The target was an Immunity protein 35 domain-containing protein from Streptomyces, possibly a single domain of a longer chain. Its site spanned several strands and their neighbouring loops, mixing aromatic and aliphatic side chains with charged ones. The binder was an antibody Fv, numbered here sequentially along each chain.

Target sequence: MQAASSPVERMLKGRGLFLSVERSDAAEVVYVCVDDGLPGGYPVGYVISSRTGTWSAYARVRPGRIFATDEISSGLESVDEAVRAVVAHARYDDVLTA

Starting heavy and light chains: VH: QVQLQESGPGLVKPSETLSLTCTVSGGPPIFFPFNYGWIRQPPGKGLEWIGSIDSDGKTYYNPSLKSRVTISVDTSKNQFSLKMNSMTAADTAVYYCARELPYSDSDSGYSDMTLVEYWGQGTLVTVSS VL: QSALTQPPSVSGAPGQRVAISCTGSSASSGFSNPVHWYQQLPRTAPKLLIYGADSRASGVPDRFSGSQSGTSASLVITGLQPEDEADYFCQSYDSSLGVFVFGTGTKVTVL

The predicted pose of the binder on its target:
Amino acid sequence: MQAASSPVERMLKGRGLFLSVERSDAAEVVYVCVDDGLPGGYPVGYVISSRTGTWSAYARVRPGRIFATDEISSGLESVDEAVRAVVAHARYDDVLTA
Amino acid sequence: QVQLQESGPGLVKPSETLSLTCTVSGGPPIFFPFNYGWIRQPPGKGLEWIGSIDSDGKTYYNPSLKSRVTISVDTSKNQFSLKMNSMTAADTAVYYCARELPYSDSDSGYSDMTLVEYWGQGTLVTVSS
Amino acid sequence: QSALTQPPSVSGAPGQRVAISCTGSSASSGFSNPVHWYQQLPRTAPKLLIYGADSRASGVPDRFSGSQSGTSASLVITGLQPEDEADYFCQSYDSSLGVFVFGTGTKVTVL
């Protein structure tokens, strides 16, 4: 199971976020989730590995698209970079207030 | 680890509608990036893809089956379903649900590596009077 | 919507090499995308064996290898073992139609 570095995990915790890892043979998917006090949280973006060891980041950036994400970046060299990209772009205030 | 479990009747009469449900457990909810689908295998024969549903609810169907197939998702129950109308003896098969990974790897020169990651154990559906 | 063509069966003695071909029905519909391979042991569900033409799934021994060129893909088993007796299916994805295309399947028999 691959997780982000300690600095990234501390940054996530300070924003009420956490990571949930889903590994398959073809790819590793790391969800960025809002800690909403419920088991499992609410995913607001994810990062996914490639066979060459790079990462792509996807985030919920548009209001009203509850389950859709947009690609933020691709070809990133670390999971840390990709997670930071999700955090910088994800919009989820309307999920928490709804 | 994700698990997929088919449920539904094992016996269907000719002309009736098959209804199967797949429950997804042990992993993330039904959510991007994964798609979910149905594949069948008549006894002693090959695999036939029936259709898939993506995380936005868009469906994709095998053109040869499209007129009688409906796939749906219930995200609150973490389930997706298959309905197939007008069943005949030719539809007797093991039915599998599956998690699919739509995937691109531009570094390798391929634009779409979509594959089936995980299969359910399968459920035999027999169409017989 | 055409199936990918595979030989119906191949056989070999333990320790030998077998190869399974997978060919598309046309260059425009079959293999602009990578071919994946699934192993189906008797009375079990298929499971992912080779993905992206040449990458082994977790736990797959290195005697299994894949390759792909043009409209043709190949699965090779070296050092054939009795437990390799199974059905093998290739699969591609037609991104223009959004459909999965499976091969006709190959039964591997260990003599």

All structures and effects on binding described here were computed, and none was measured in a laboratory. Each mutant made one change to the running best, which at first was the starting design.

As far as binding the target went, heavy R99->N was predicted to be severely detrimental. The arginine, in CDR-H3, had packed against target E22 and formed a salt bridge with it. With asparagine, no reliable complex could be modelled. A short, neutral amide probably could not supply the reach and charge that this glutamate called for, and R99 stayed.

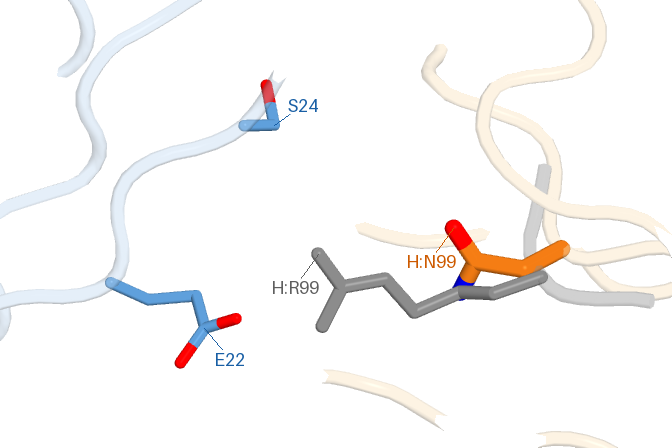
Heavy R99->N near target E22 and S24, with the old side chain gray, the new one orange and target residues blue, as in all the close-ups. Only one of the repeated predictions is pictured each time, with dashes for its possible hydrogen bonds; the discussion ignores those that don't recur across predictions.

For binding to the target, heavy P33->A was predicted to be beneficial. This CDR-H1 proline had rested on target V29, Y31 and Y46, whereas alanine touched only Y46. Heavy P28 also lost target E22, and heavy F31 lost target P43 and F67. In exchange, heavy P29 reached target F67, while heavy F32 gained packing on target V44 and a backbone-to-backbone hydrogen bond with target T69. Removing the proline ring may have let the loop settle more favorably. This mutant became the running best.

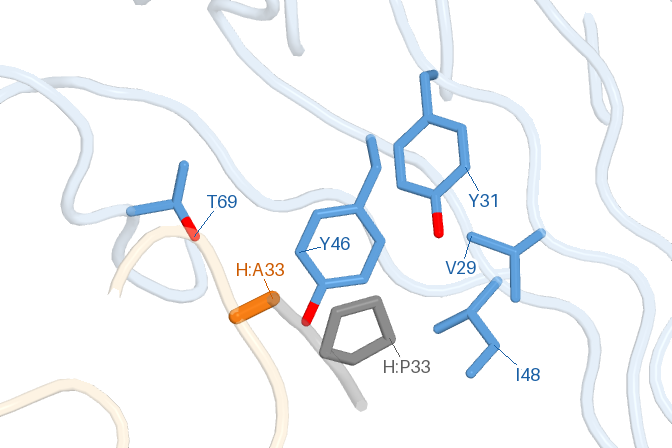
Heavy P33->A with target V29, Y31, Y46, I48 and T69.

Against the target, the heavy Y103->F mutant was predicted to perform on par with the running best. The CDR-H3 tyrosine had hydrogen-bonded to the backbone of target R51. Phenylalanine, which lacks the hydroxyl, only grazed target A26, S49 and S50. That bond apparently contributed little, and the change was not kept.

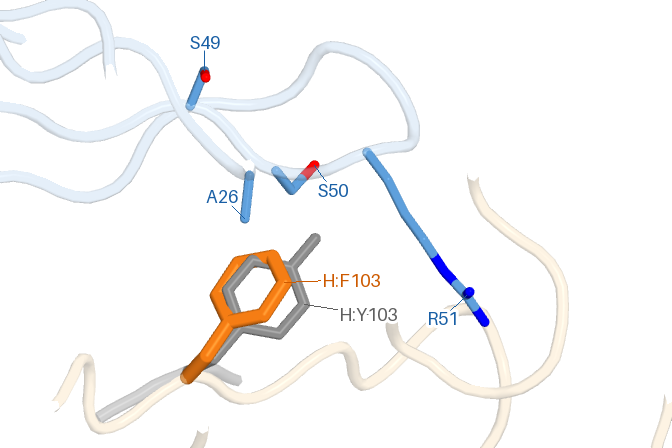
Heavy Y103->F with target A26, S49, S50 and R51.

With light S55->D, affinity for the target was expected to decrease. The CDR-L2 serine's hydrogen bond to target R51 became a salt bridge, and heavy Y103 gained packing on the same arginine. These contacts did not explain the loss. Possibly a second carboxylate beside light D54 cost more in repulsion and shed water than it repaid. Serine was retained.

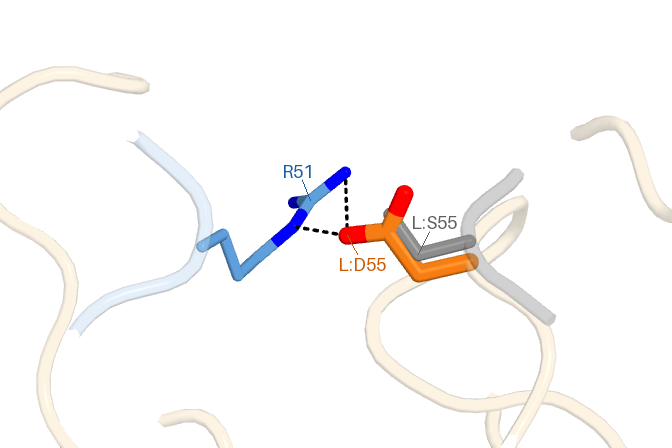
Light S55->D beside target R51.

On this prediction, heavy F32->W made binding much weaker. The CDR-H1 phenylalanine had lain against target Y31, P43, V44, G45, Y46, F67 and T69, with its backbone hydrogen-bonded to T69. Tryptophan left the complex without a dependable binding position. Its larger double ring may not have fitted this enclosed spot, and it was discarded.

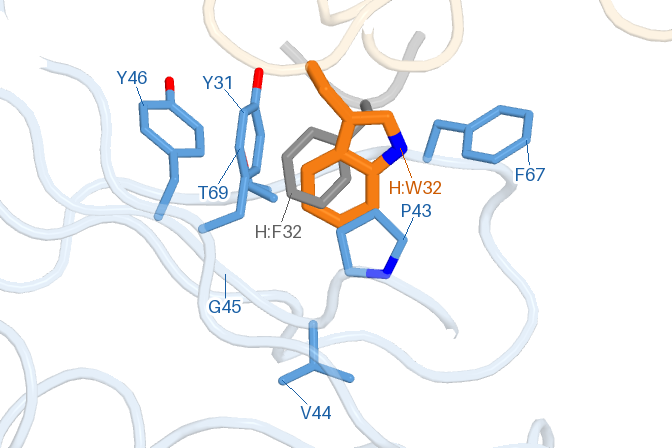
Heavy F32->W among target Y31, P43, V44, G45, Y46, F67 and T69.

Heavy F32->G in the binder was expected to lower affinity for the target sharply. No convincing complex emerged to replace the phenylalanine's packing around target Y46 and F67. Glycine offers no side chain and makes a backbone more flexible, so it may have both vacated the surface and loosened the loop. The running best stood.

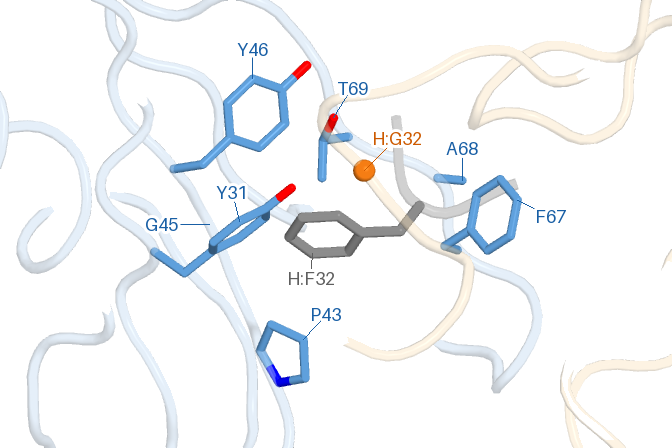
Heavy F32->G among target Y31, P43, G45, Y46, F67, A68 and T69.

As far as binding went, heavy F32->L was predicted to be strongly detrimental. Leucine kept a hydrophobic side chain where phenylalanine had met the target's aromatic residues, yet the binder could not be placed with confidence. Hydrophobicity alone therefore seemed insufficient, and shape or loop conformation probably mattered too. Leucine was not adopted.

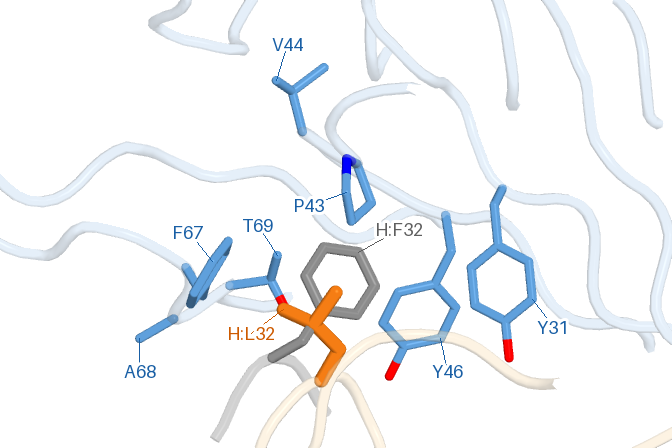
Heavy F32->L, laid onto the earlier design's pose, with target Y31, P43, V44, Y46, F67, A68 and T69.

For binding to the target, light S58->K was predicted to be neutral. Serine and lysine at this CDR-L2 position both packed on target D25 and made a backbone-to-backbone hydrogen bond with it. Such a bond needs no particular side chain, and the lysine formed no salt bridge with the aspartate, which likely explained the tie. S58 remained.

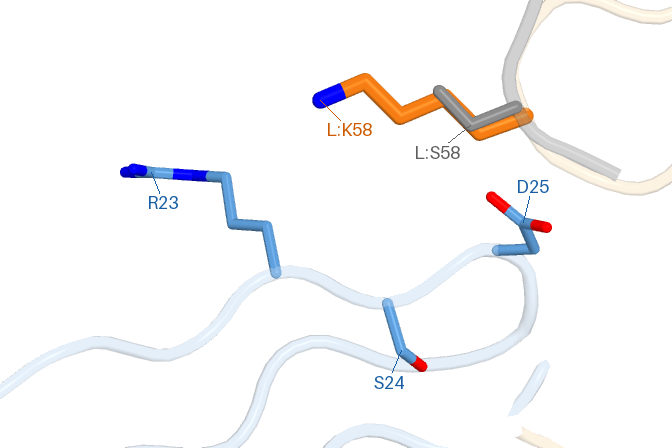
Light S58->K near target R23, S24 and D25.

Against the target, the heavy P29->I mutant was predicted to perform far worse than the running best. The CDR-H1 proline had packed on target F67, but with isoleucine no trustworthy complex was obtained. Since both side chains are nonpolar, the loss may have come from removing proline's restraint on the backbone or from adding branched bulk. The proline stayed.

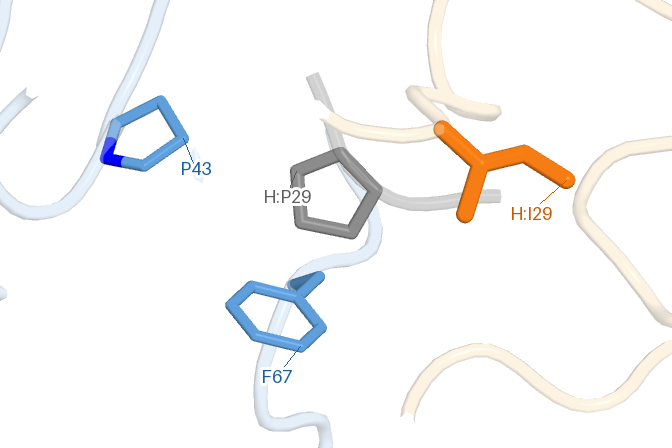
Heavy P29->I, laid onto the earlier design's pose, with target P43 and F67.

In the event of heavy D56->Q, affinity for the target was predicted to fall. The CDR-H2 aspartate had formed salt bridges with target R62 and R65. Glutamine hydrogen-bonded to both arginines and to the backbone of target T69. Neutral hydrogen bonds seemed a poor substitute for a negative charge on this basic patch, and D56 was kept.

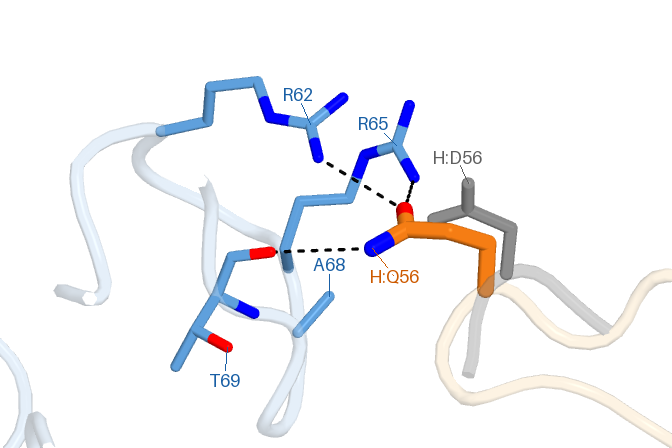
Heavy D56->Q with target R62, R65, A68 and T69.

On this prediction, heavy F32->P made binding stronger. Proline kept the packing on target Y31, P43, Y46, F67 and T69, while giving up V44, G45 and the backbone hydrogen bonds to T69. Nearby, heavy F31 regained target F67, and heavy A33 packed on target Y31 and hydrogen-bonded to it through its own backbone. Farther off, heavy E117 no longer sat close to the like charge of target E22, though heavy D56 lost its salt bridge with target R62 and light A57 left target D25.

Proline's compact ring may have held the loop in a suitable shape while still covering the aromatic surface, a combination that tryptophan, glycine and leucine presumably lacked. This mutant, carrying heavy P32 and A33, became the running best.

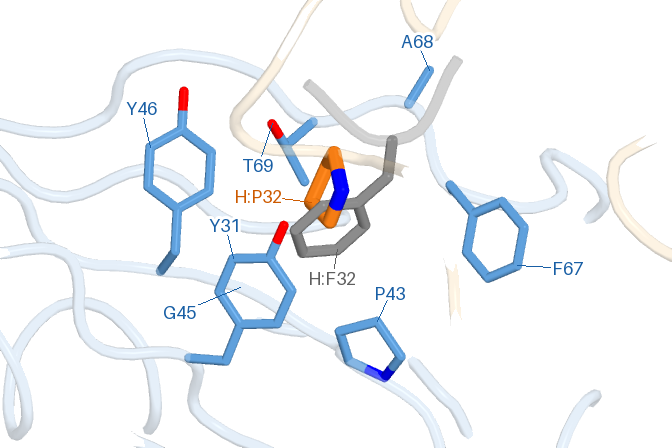
Heavy F32->P among target Y31, P43, G45, Y46, F67, A68 and T69.

Heavy F31->W in the binder was expected to raise affinity for the target. The CDR-H1 phenylalanine had touched only target F67, whereas tryptophan also spread over target Y31, C33 and P43. Heavy P29 and P32 both left target P43, and P32 traded its packing on target Y31 for a hydrogen bond from its backbone. Heavy A33 reached target V29, and heavy S55 hydrogen-bonded to the backbone of target F67. The broader ring probably covered this largely nonpolar patch more fully, and it was carried into the running best.

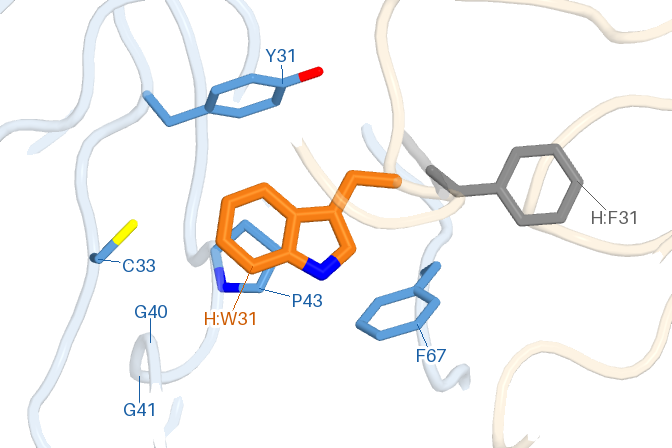
Heavy F31->W with target Y31, C33, G40, G41, P43 and F67.

As far as binding the target went, heavy E117->D was predicted to be neutral. The CDR-H3 glutamate had packed on target S24 and hydrogen-bonded to it. The shorter aspartate lost the packing but kept the bond, suggesting that either acid could serve. Glutamate was left in place.

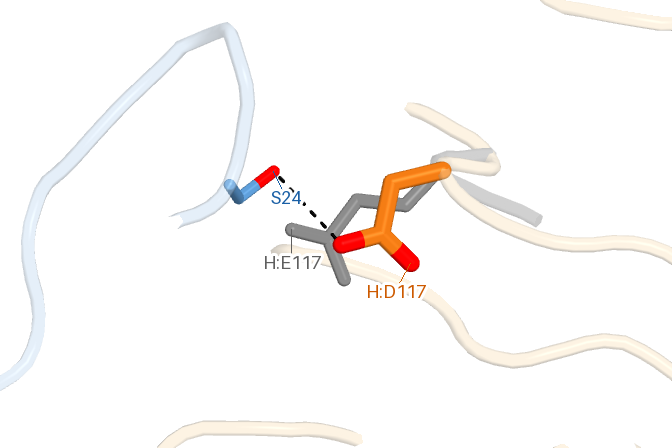
Heavy E117->D beside target S24.

For binding to the target, heavy Y118->W was predicted to make little difference. The tyrosine, at the end of CDR-H3, had only brushed target R23, and tryptophan made no lasting contact. Heavy D105 lost its packing on target S50 and its hydrogen bond to the backbone of target R51, at no evident cost. Position 118 seemed too peripheral for a larger ring to help, and tyrosine stayed.

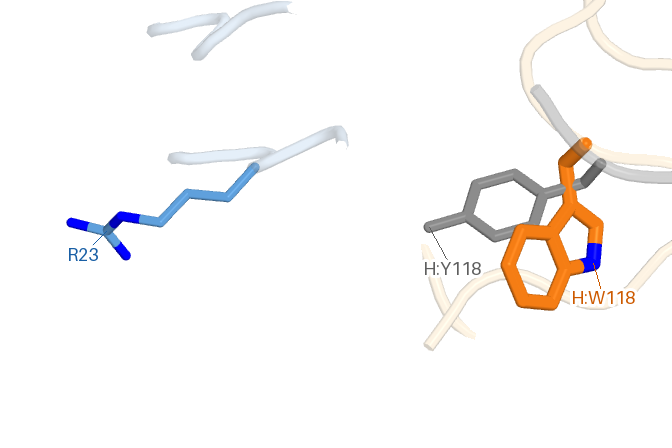
Heavy Y118->W near target R23.

Against the target, the light Y51->A mutant was predicted to fare far worse than the running best. This framework tyrosine had packed on target D25 and A26 and hydrogen-bonded to the backbone of D25. Alanine yielded no credible complex and was rejected. Ring and hydroxyl were removed together, so either or both could have been anchoring that target loop.

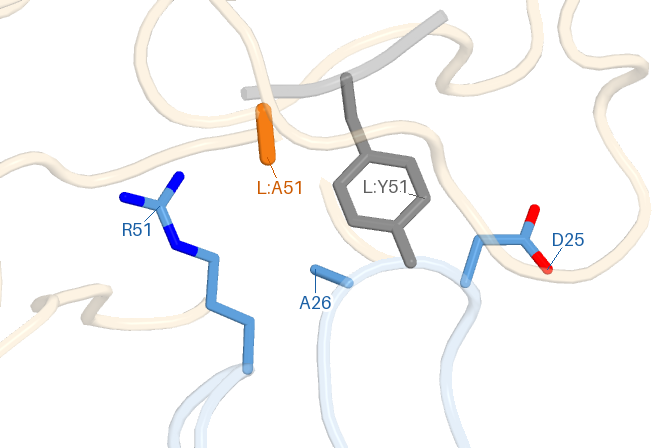
Light Y51->A with target D25, A26 and R51.

The best design overall carried heavy P33->A, F32->P and F31->W, all in CDR-H1. It was predicted to bind far better than the starting design, with a confidently modelled interface.

Final heavy and light chains: VH: QVQLQESGPGLVKPSETLSLTCTVSGGPPIWPAFNYGWIRQPPGKGLEWIGSIDSDGKTYYNPSLKSRVTISVDTSKNQFSLKMNSMTAADTAVYYCARELPYSDSDSGYSDMTLVEYWGQGTLVTVSS VL: QSALTQPPSVSGAPGQRVAISCTGSSASSGFSNPVHWYQQLPRTAPKLLIYGADSRASGVPDRFSGSQSGTSASLVITGLQPEDEADYFCQSYDSSLGVFVFGTGTKVTVL

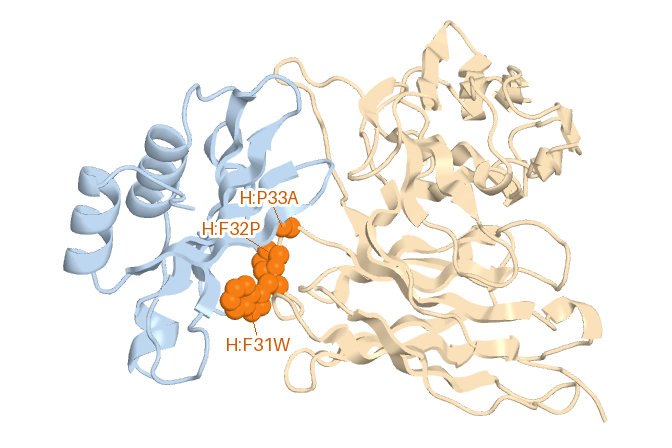
The whole final complex, with the target pale blue, the binder pale orange and the side chains that differ from the start as orange spheres.

For this target, the predictions favored a well-shaped CDR-H1 over the surface around target Y31, P43, Y46 and F67. That meant a broad tryptophan at heavy 31, prolines at heavy 29 and 32, and a small alanine at heavy 33. Around that core, they favored a long positive side chain at heavy 99 for target E22, an acid at heavy 56 for target R65, and tyrosine at light 51 for target D25 and A26.

They disfavored tryptophan, glycine or leucine at heavy 32, isoleucine at heavy 29, neutral amides at heavy 56 or 99, alanine at light 51, and an extra acid at light 55, even though it paired with target R51. Heavy 103, 117 and 118 and light 58 each tolerated the change tried there, with no predicted gain.